# Editing an antibody Fv against Pcc1

The target was the transcription factor Pcc1 from Ascoidea rubescens DSM 1968.

Target sequence: MSFTSSLTLNIPFQLQNQASIALKTLSVDPILRPDDAKVSYLISYISNCHYLHIDLYAISDRVLRVLANNIIASLKTIVECFDEF

Starting heavy (HC) and light (LC) chains, each numbered sequentially: VH: DVQLQESGPSLVKPSQTLSLTCSVTGDSIKNNFWSWIRKFPGNRLEYMGYVLLPGLGDYNPSLKSRISITRDTSKNQYYLDLNSVTTEDTATYYCANSYLEYWGQGTLVTVSA VL: DIVLTQSPATLSVTPGNSVSLSCRASQSRGRRLHWYQQKSHESPRLLIKYASNLESGIPSRFSGSGSGTDFTLSINSVETEDFGMYFCQQQYLFFFTFGGGTKLEIK

All structures and binding changes here were computed, not observed.

## Trial 1: HC K30R and HC P54S

Introducing HC K30R and P54S lowered the predicted affinity. HC Arg30 in CDR-H1, like the lysine, only grazed target Leu7 and Thr8, while HC Ser54 in CDR-H2 kept proline's backbone hydrogen bond to target Arg65. These unchanged contacts left the decline unexplained, and both edits were dropped.

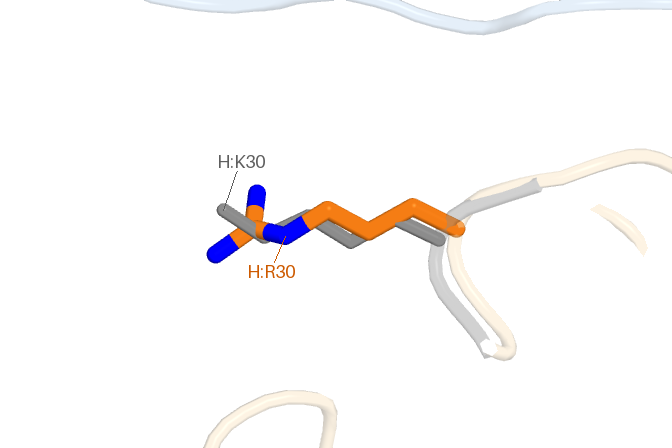
HC K30R, old side chain gray and new orange, with no target residue (blue in close-ups) near enough to draw. The close-ups each come from a single predicted structure, whose polar contacts are dashed; the text goes by what most predictions agree on, which may be fewer bonds.

## Trial 2: HC Y99F and LC G30K

With HC Y99F and LC G30K, the modelled binder held the target more firmly. In CDR-H3, HC Phe99 gave up tyrosine's hydrogen bond to the target Asn10 backbone and lay against Ile11 and Pro12, a nonpolar patch. In CDR-L1, LC Lys30 reached target Asp83, Glu84 and Phe85, where glycine had made no lasting contact. Its positive charge plausibly suited this acidic chain end. Either edit could have helped, and both entered the parent sequence.

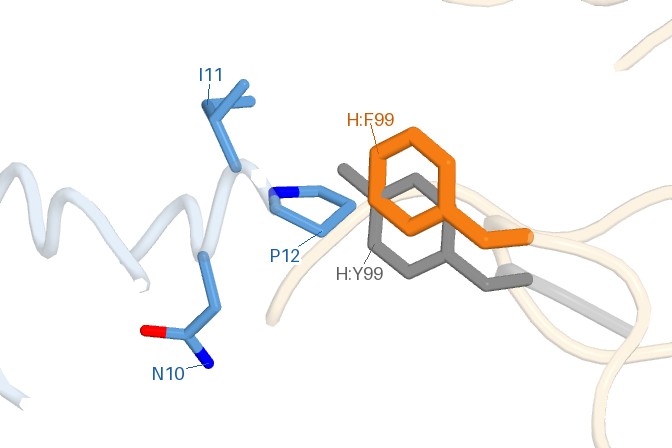
HC Y99F with target Asn10, Ile11 and Pro12.

## Trial 3: HC N31K and LC F94V

Once HC N31K and LC F94V were introduced, the binder was predicted to bind more loosely. HC Lys31 touched target Thr8 as asparagine had. In CDR-L3, LC Val94 retained target Ile72 but lost Ile11, perhaps being too short to span strand and helix. Neither edit was kept.

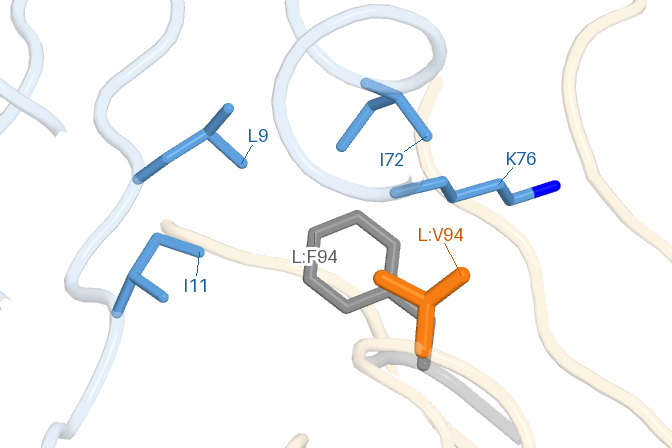
LC F94V with target Leu9, Ile11, Ile72 and Lys76.

## Trial 4: HC F99Y and LC F94Y

Introducing HC F99Y and LC F94Y sharply lowered the computed affinity. HC Tyr99 retained only target Pro12, LC Tyr94 lost Ile72 and scarcely reached Ile11, and HC Asn32 lost both hydrogen bonds to the target strand. Added hydroxyls may have been costly in these hydrophobic surroundings. The parent sequence stood.

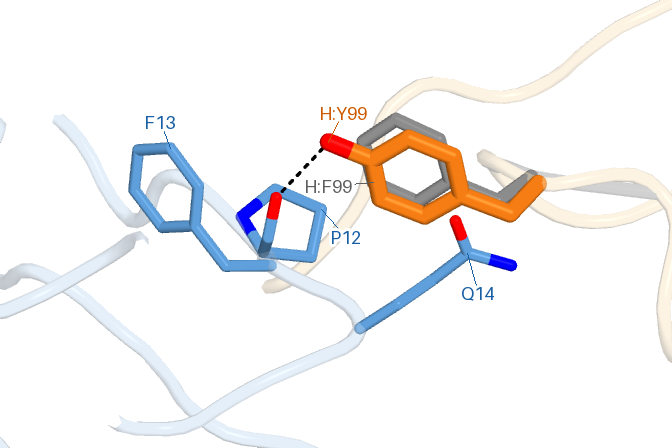
HC F99Y, the old binder overlaid on the new pose, with target Pro12, Phe13 and Gln14.

## Trial 5: HC N32F and LC Y92R

With HC N32F and LC Y92R, the predicted hold was far weaker. HC Phe32 kept the backbone pairing with target Thr8 and contacted Leu9 through Ile11, but its ring could not replace asparagine's hydrogen bond to the Asn10 backbone. LC Arg92 exchanged tyrosine's hydrogen bond to target Glu80 for a salt bridge. Both edits were discarded.

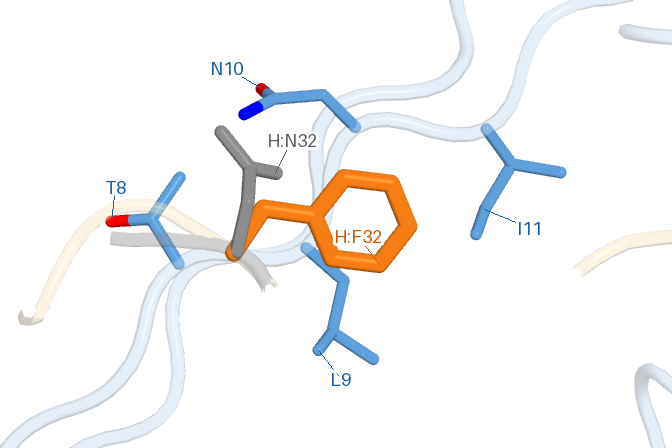
HC N32F with target Thr8, Leu9, Asn10 and Ile11.

## Trial 6: HC L56F and LC Y50P

Once HC L56F and LC Y50P were made, predicted binding was much looser. HC Leu56 had rested on the target helix at Arg65, Ala68 and Asn69. LC Tyr50, in CDR-L2, had hydrogen-bonded to the target Pro12 backbone and lain against Phe13 and Gln14. The variant could not be placed reliably, so its contacts were unknown, and it was set aside.

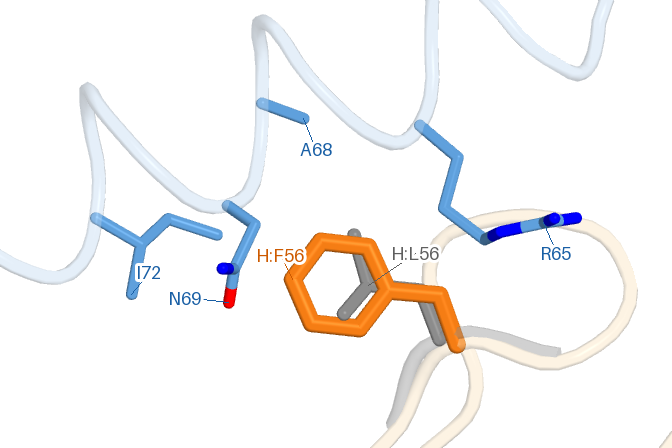
HC L56F with target Arg65, Ala68, Asn69 and Ile72.

## Trial 7: LC K30H and LC Y92R

Introducing LC K30H and Y92R left the predicted affinity about the same. LC His30 touched only target Asp83, and LC Arg92 hardly met Glu80, while HC Asn31 gained a hydrogen bond to the Thr8 backbone. Tolerance of Y92R here suggested, without proving, that HC N32F had driven the loss in trial 5. The parent sequence was retained.

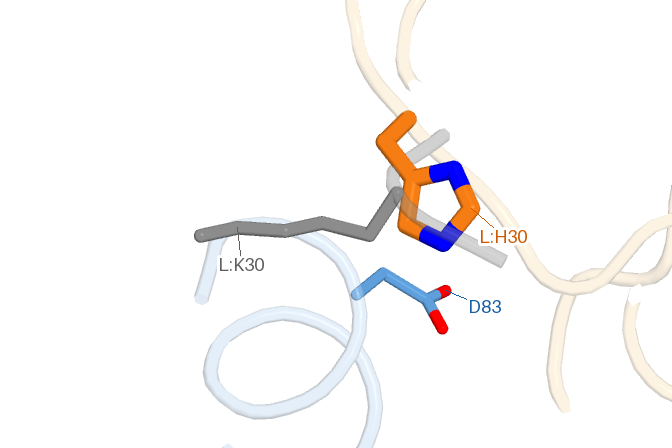
LC K30H, the old binder overlaid on the new pose, with target Asp83.

## Trial 8: HC K30W and HC N32T

With HC K30W and N32T, the modelled binder held the target far less firmly. HC Trp30 stayed peripheral, like the lysine. HC Thr32 lost both of asparagine's hydrogen bonds, to target Thr8 and Asn10, which seemed the likelier cause. Neither edit was carried forward.

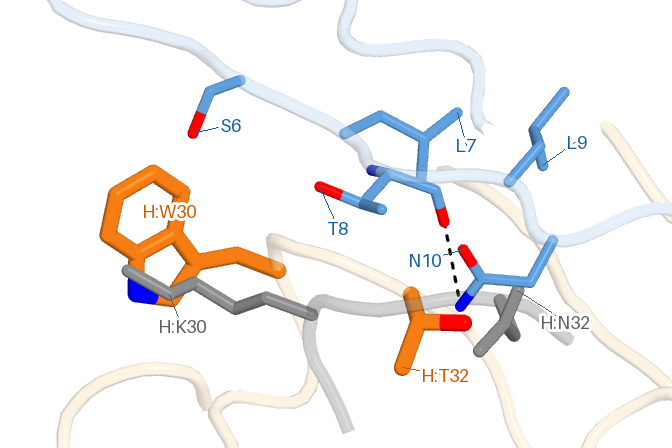
HC N32T and K30W with target Ser6 through Asn10.

## Trial 9: HC N32H

Once HC N32H was made alone, the binder was expected to bind much more loosely. Histidine hydrogen-bonded to target Asn10 but lost both bonds to the target backbone. Polarity alone seemed insufficient: asparagine's small amide probably had the geometry this strand required. It stayed.

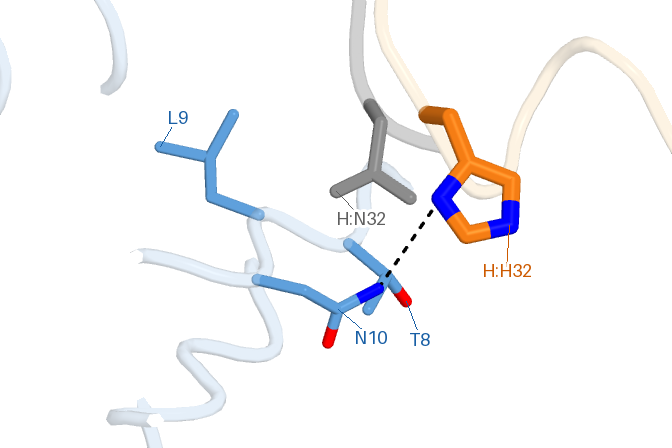
HC N32H with target Thr8, Leu9 and Asn10.

## Trial 10: LC R29Y and LC A51V

Introducing LC R29Y and A51V raised the predicted affinity. LC Tyr29 only brushed target Asp83, giving up arginine's salt bridge, and LC Val51, like alanine, had no persistent target contact. HC Asn31 gained a hydrogen bond to the target Thr8 backbone, but contacts at the edited sites did not explain the improvement. Both edits joined the parent sequence.

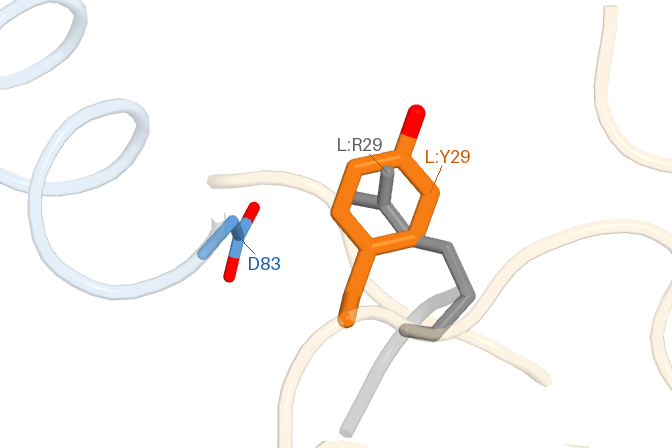
LC R29Y with target Asp83.

## Trial 11: LC Y50P

With LC Y50P alone, the computed hold was far weaker. Proline lost tyrosine's hydrogen bond to target Pro12 and its packing against Phe13, and only skimmed Gln14. It offered neither a hydroxyl nor an aromatic face, and may also have distorted the loop. The edit was rejected.

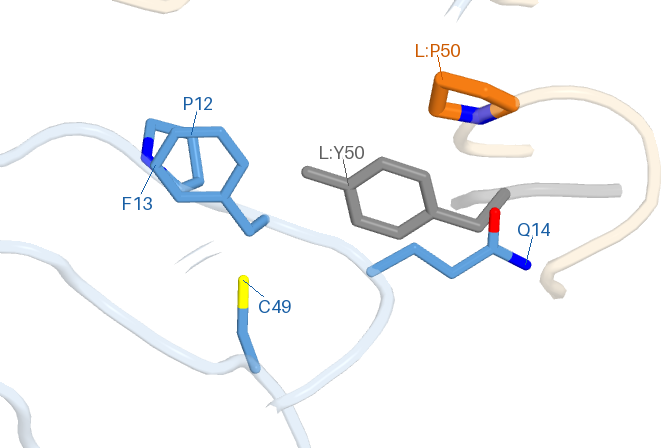
LC Y50P with target Pro12, Phe13, Gln14 and Cys49.

## Trial 12: LC F94N

Once LC F94N was made, predicted binding was far looser, and no dependable pose emerged. Phenylalanine had bridged target Ile11 and Ile72, a hydrophobic surface that a small polar amide would presumably cover poorly. It was retained.

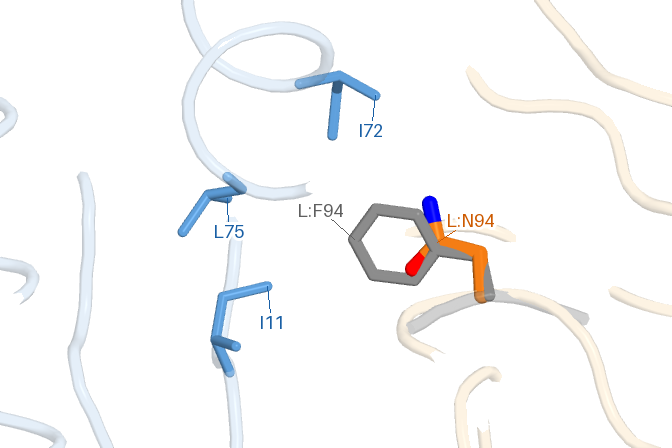
LC F94N with target Ile11, Ile72 and Leu75.

## Trial 13: LC L93S

Introducing LC L93S raised the computed affinity. Leucine had leaned on target Leu75 and Lys76, whereas serine hydrogen-bonded to Glu80. LC Tyr92 moved its hydrogen bond from target Glu80 to Glu84, and HC Asp58 gained a salt bridge with Lys76, although LC Phe94 lost Ile11. The smaller, polar side chain apparently let its neighbours settle against this charged helix face. The edit entered the parent sequence.

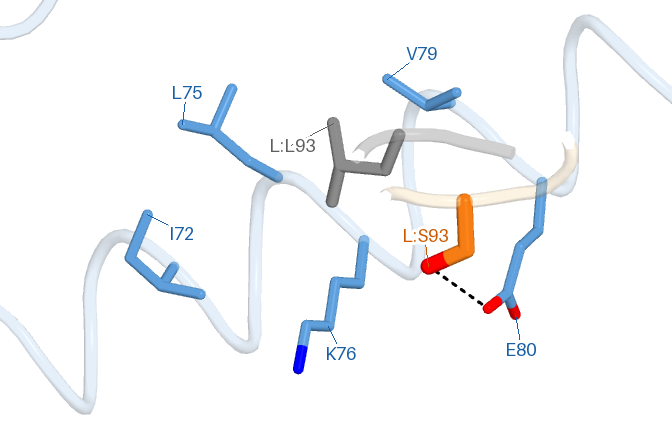
LC L93S with target Ile72, Leu75, Lys76, Val79 and Glu80.

## Trial 14: LC Y29R and LC Y50P

With LC Y29R and Y50P, the modelled binder held the target less firmly. LC Tyr29 had by now settled against target Asp83 and Glu84; arginine merely grazed Asp83, without its former salt bridge. LC Pro50 traded tyrosine's contacts for a backbone hydrogen bond to target Gln14. Both edits were dropped.

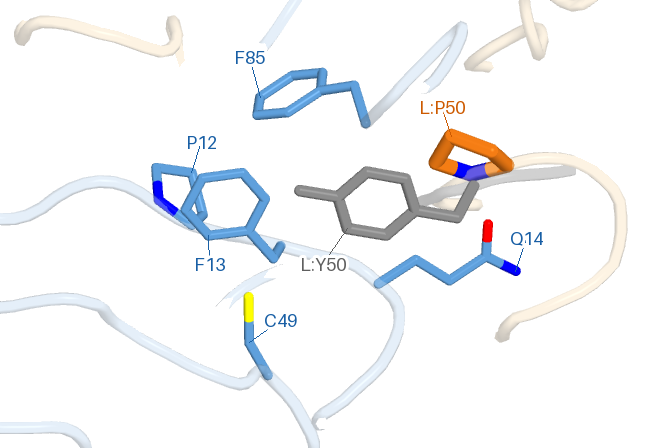
LC Y50P with target Pro12, Phe13, Gln14, Cys49 and Phe85.

## Trial 15: LC Y50P

Once LC Y50P was made alone in this parent sequence, predicted binding was again looser, though less drastically than in trial 11. The backbone bond to target Gln14 apparently could not replace the Pro12 and Phe13 contacts, and HC Lys30 lost a hydrogen bond to Ser6. Proline alone could thus have explained trial 14. Tyrosine stayed.

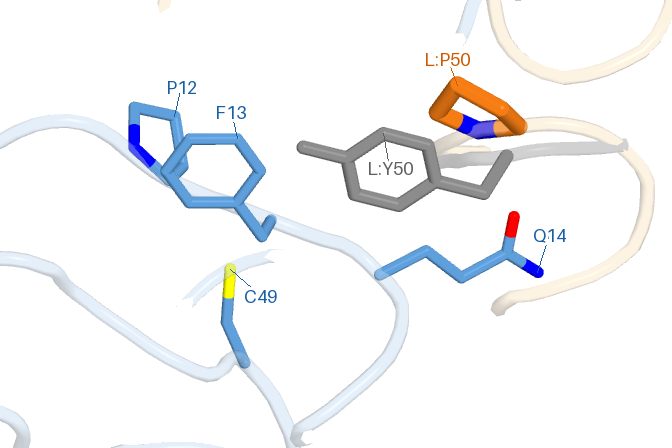
LC Y50P with target Pro12, Phe13, Gln14 and Cys49.

## Trial 16: LC F95L

Introducing LC F95L lowered the predicted affinity. Neither side chain contacted the target consistently, yet LC Tyr92 lost target Asp83 and Glu84, and LC Ser93 lost its packing against Glu80. The phenylalanine may have braced CDR-L3 from behind, and it was kept.

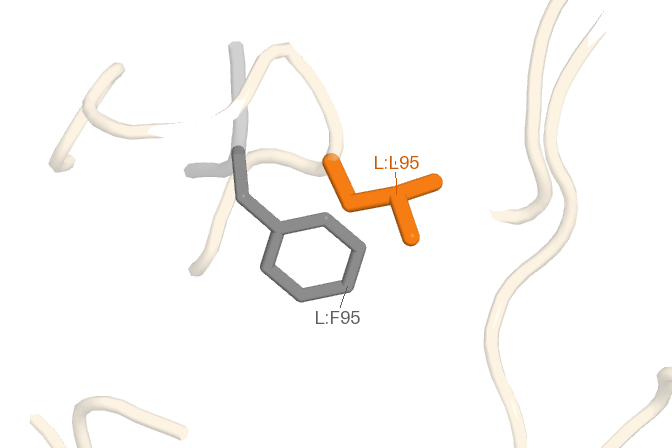
LC F95L, with no target residue near enough to draw.

## What the predictions favored

The best design, from trial 13, carried HC Y99F and LC R29Y, G30K, A51V and L93S. It had a confidently modelled interface and was predicted to bind far better than the start.

Final sequence: VH: DVQLQESGPSLVKPSQTLSLTCSVTGDSIKNNFWSWIRKFPGNRLEYMGYVLLPGLGDYNPSLKSRISITRDTSKNQYYLDLNSVTTEDTATYYCANSFLEYWGQGTLVTVSA VL: DIVLTQSPATLSVTPGNSVSLSCRASQSYKRRLHWYQQKSHESPRLLIKYVSNLESGIPSRFSGSGSGTDFTLSINSVETEDFGMYFCQQQYSFFFTFGGGTKLEIK

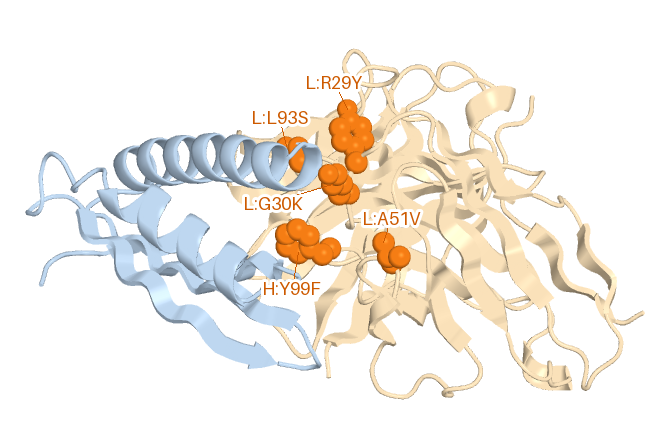
The final complex, target pale blue and binder pale orange, with changed side chains as orange spheres.

Along the target strand, the predictions favored backbone hydrogen bonds: HC Asn32 to Thr8 and Asn10, and LC Tyr50 to Pro12. Hydrophobic patches suited nonpolar rings, with HC Phe99 on target Ile11 and Pro12, and LC Phe94 on Ile72, Leu75 and the Lys76 side chain. HC Leu52, Leu53 and Leu56 added nonpolar cover over target Leu7 and the adjacent helix.

The charged helix face suited polar partners: HC Asp58 for target Lys76, LC Ser93 for Glu80, LC Arg32 and the LC Lys30 backbone for Asp83, and LC Tyr92 for Glu84.

The predictions argued against replacing HC Asn32, putting proline at LC 50, placing smaller or more polar residues at LC 94, and trimming LC Phe95. An extra salt bridge did not by itself guarantee a predicted gain.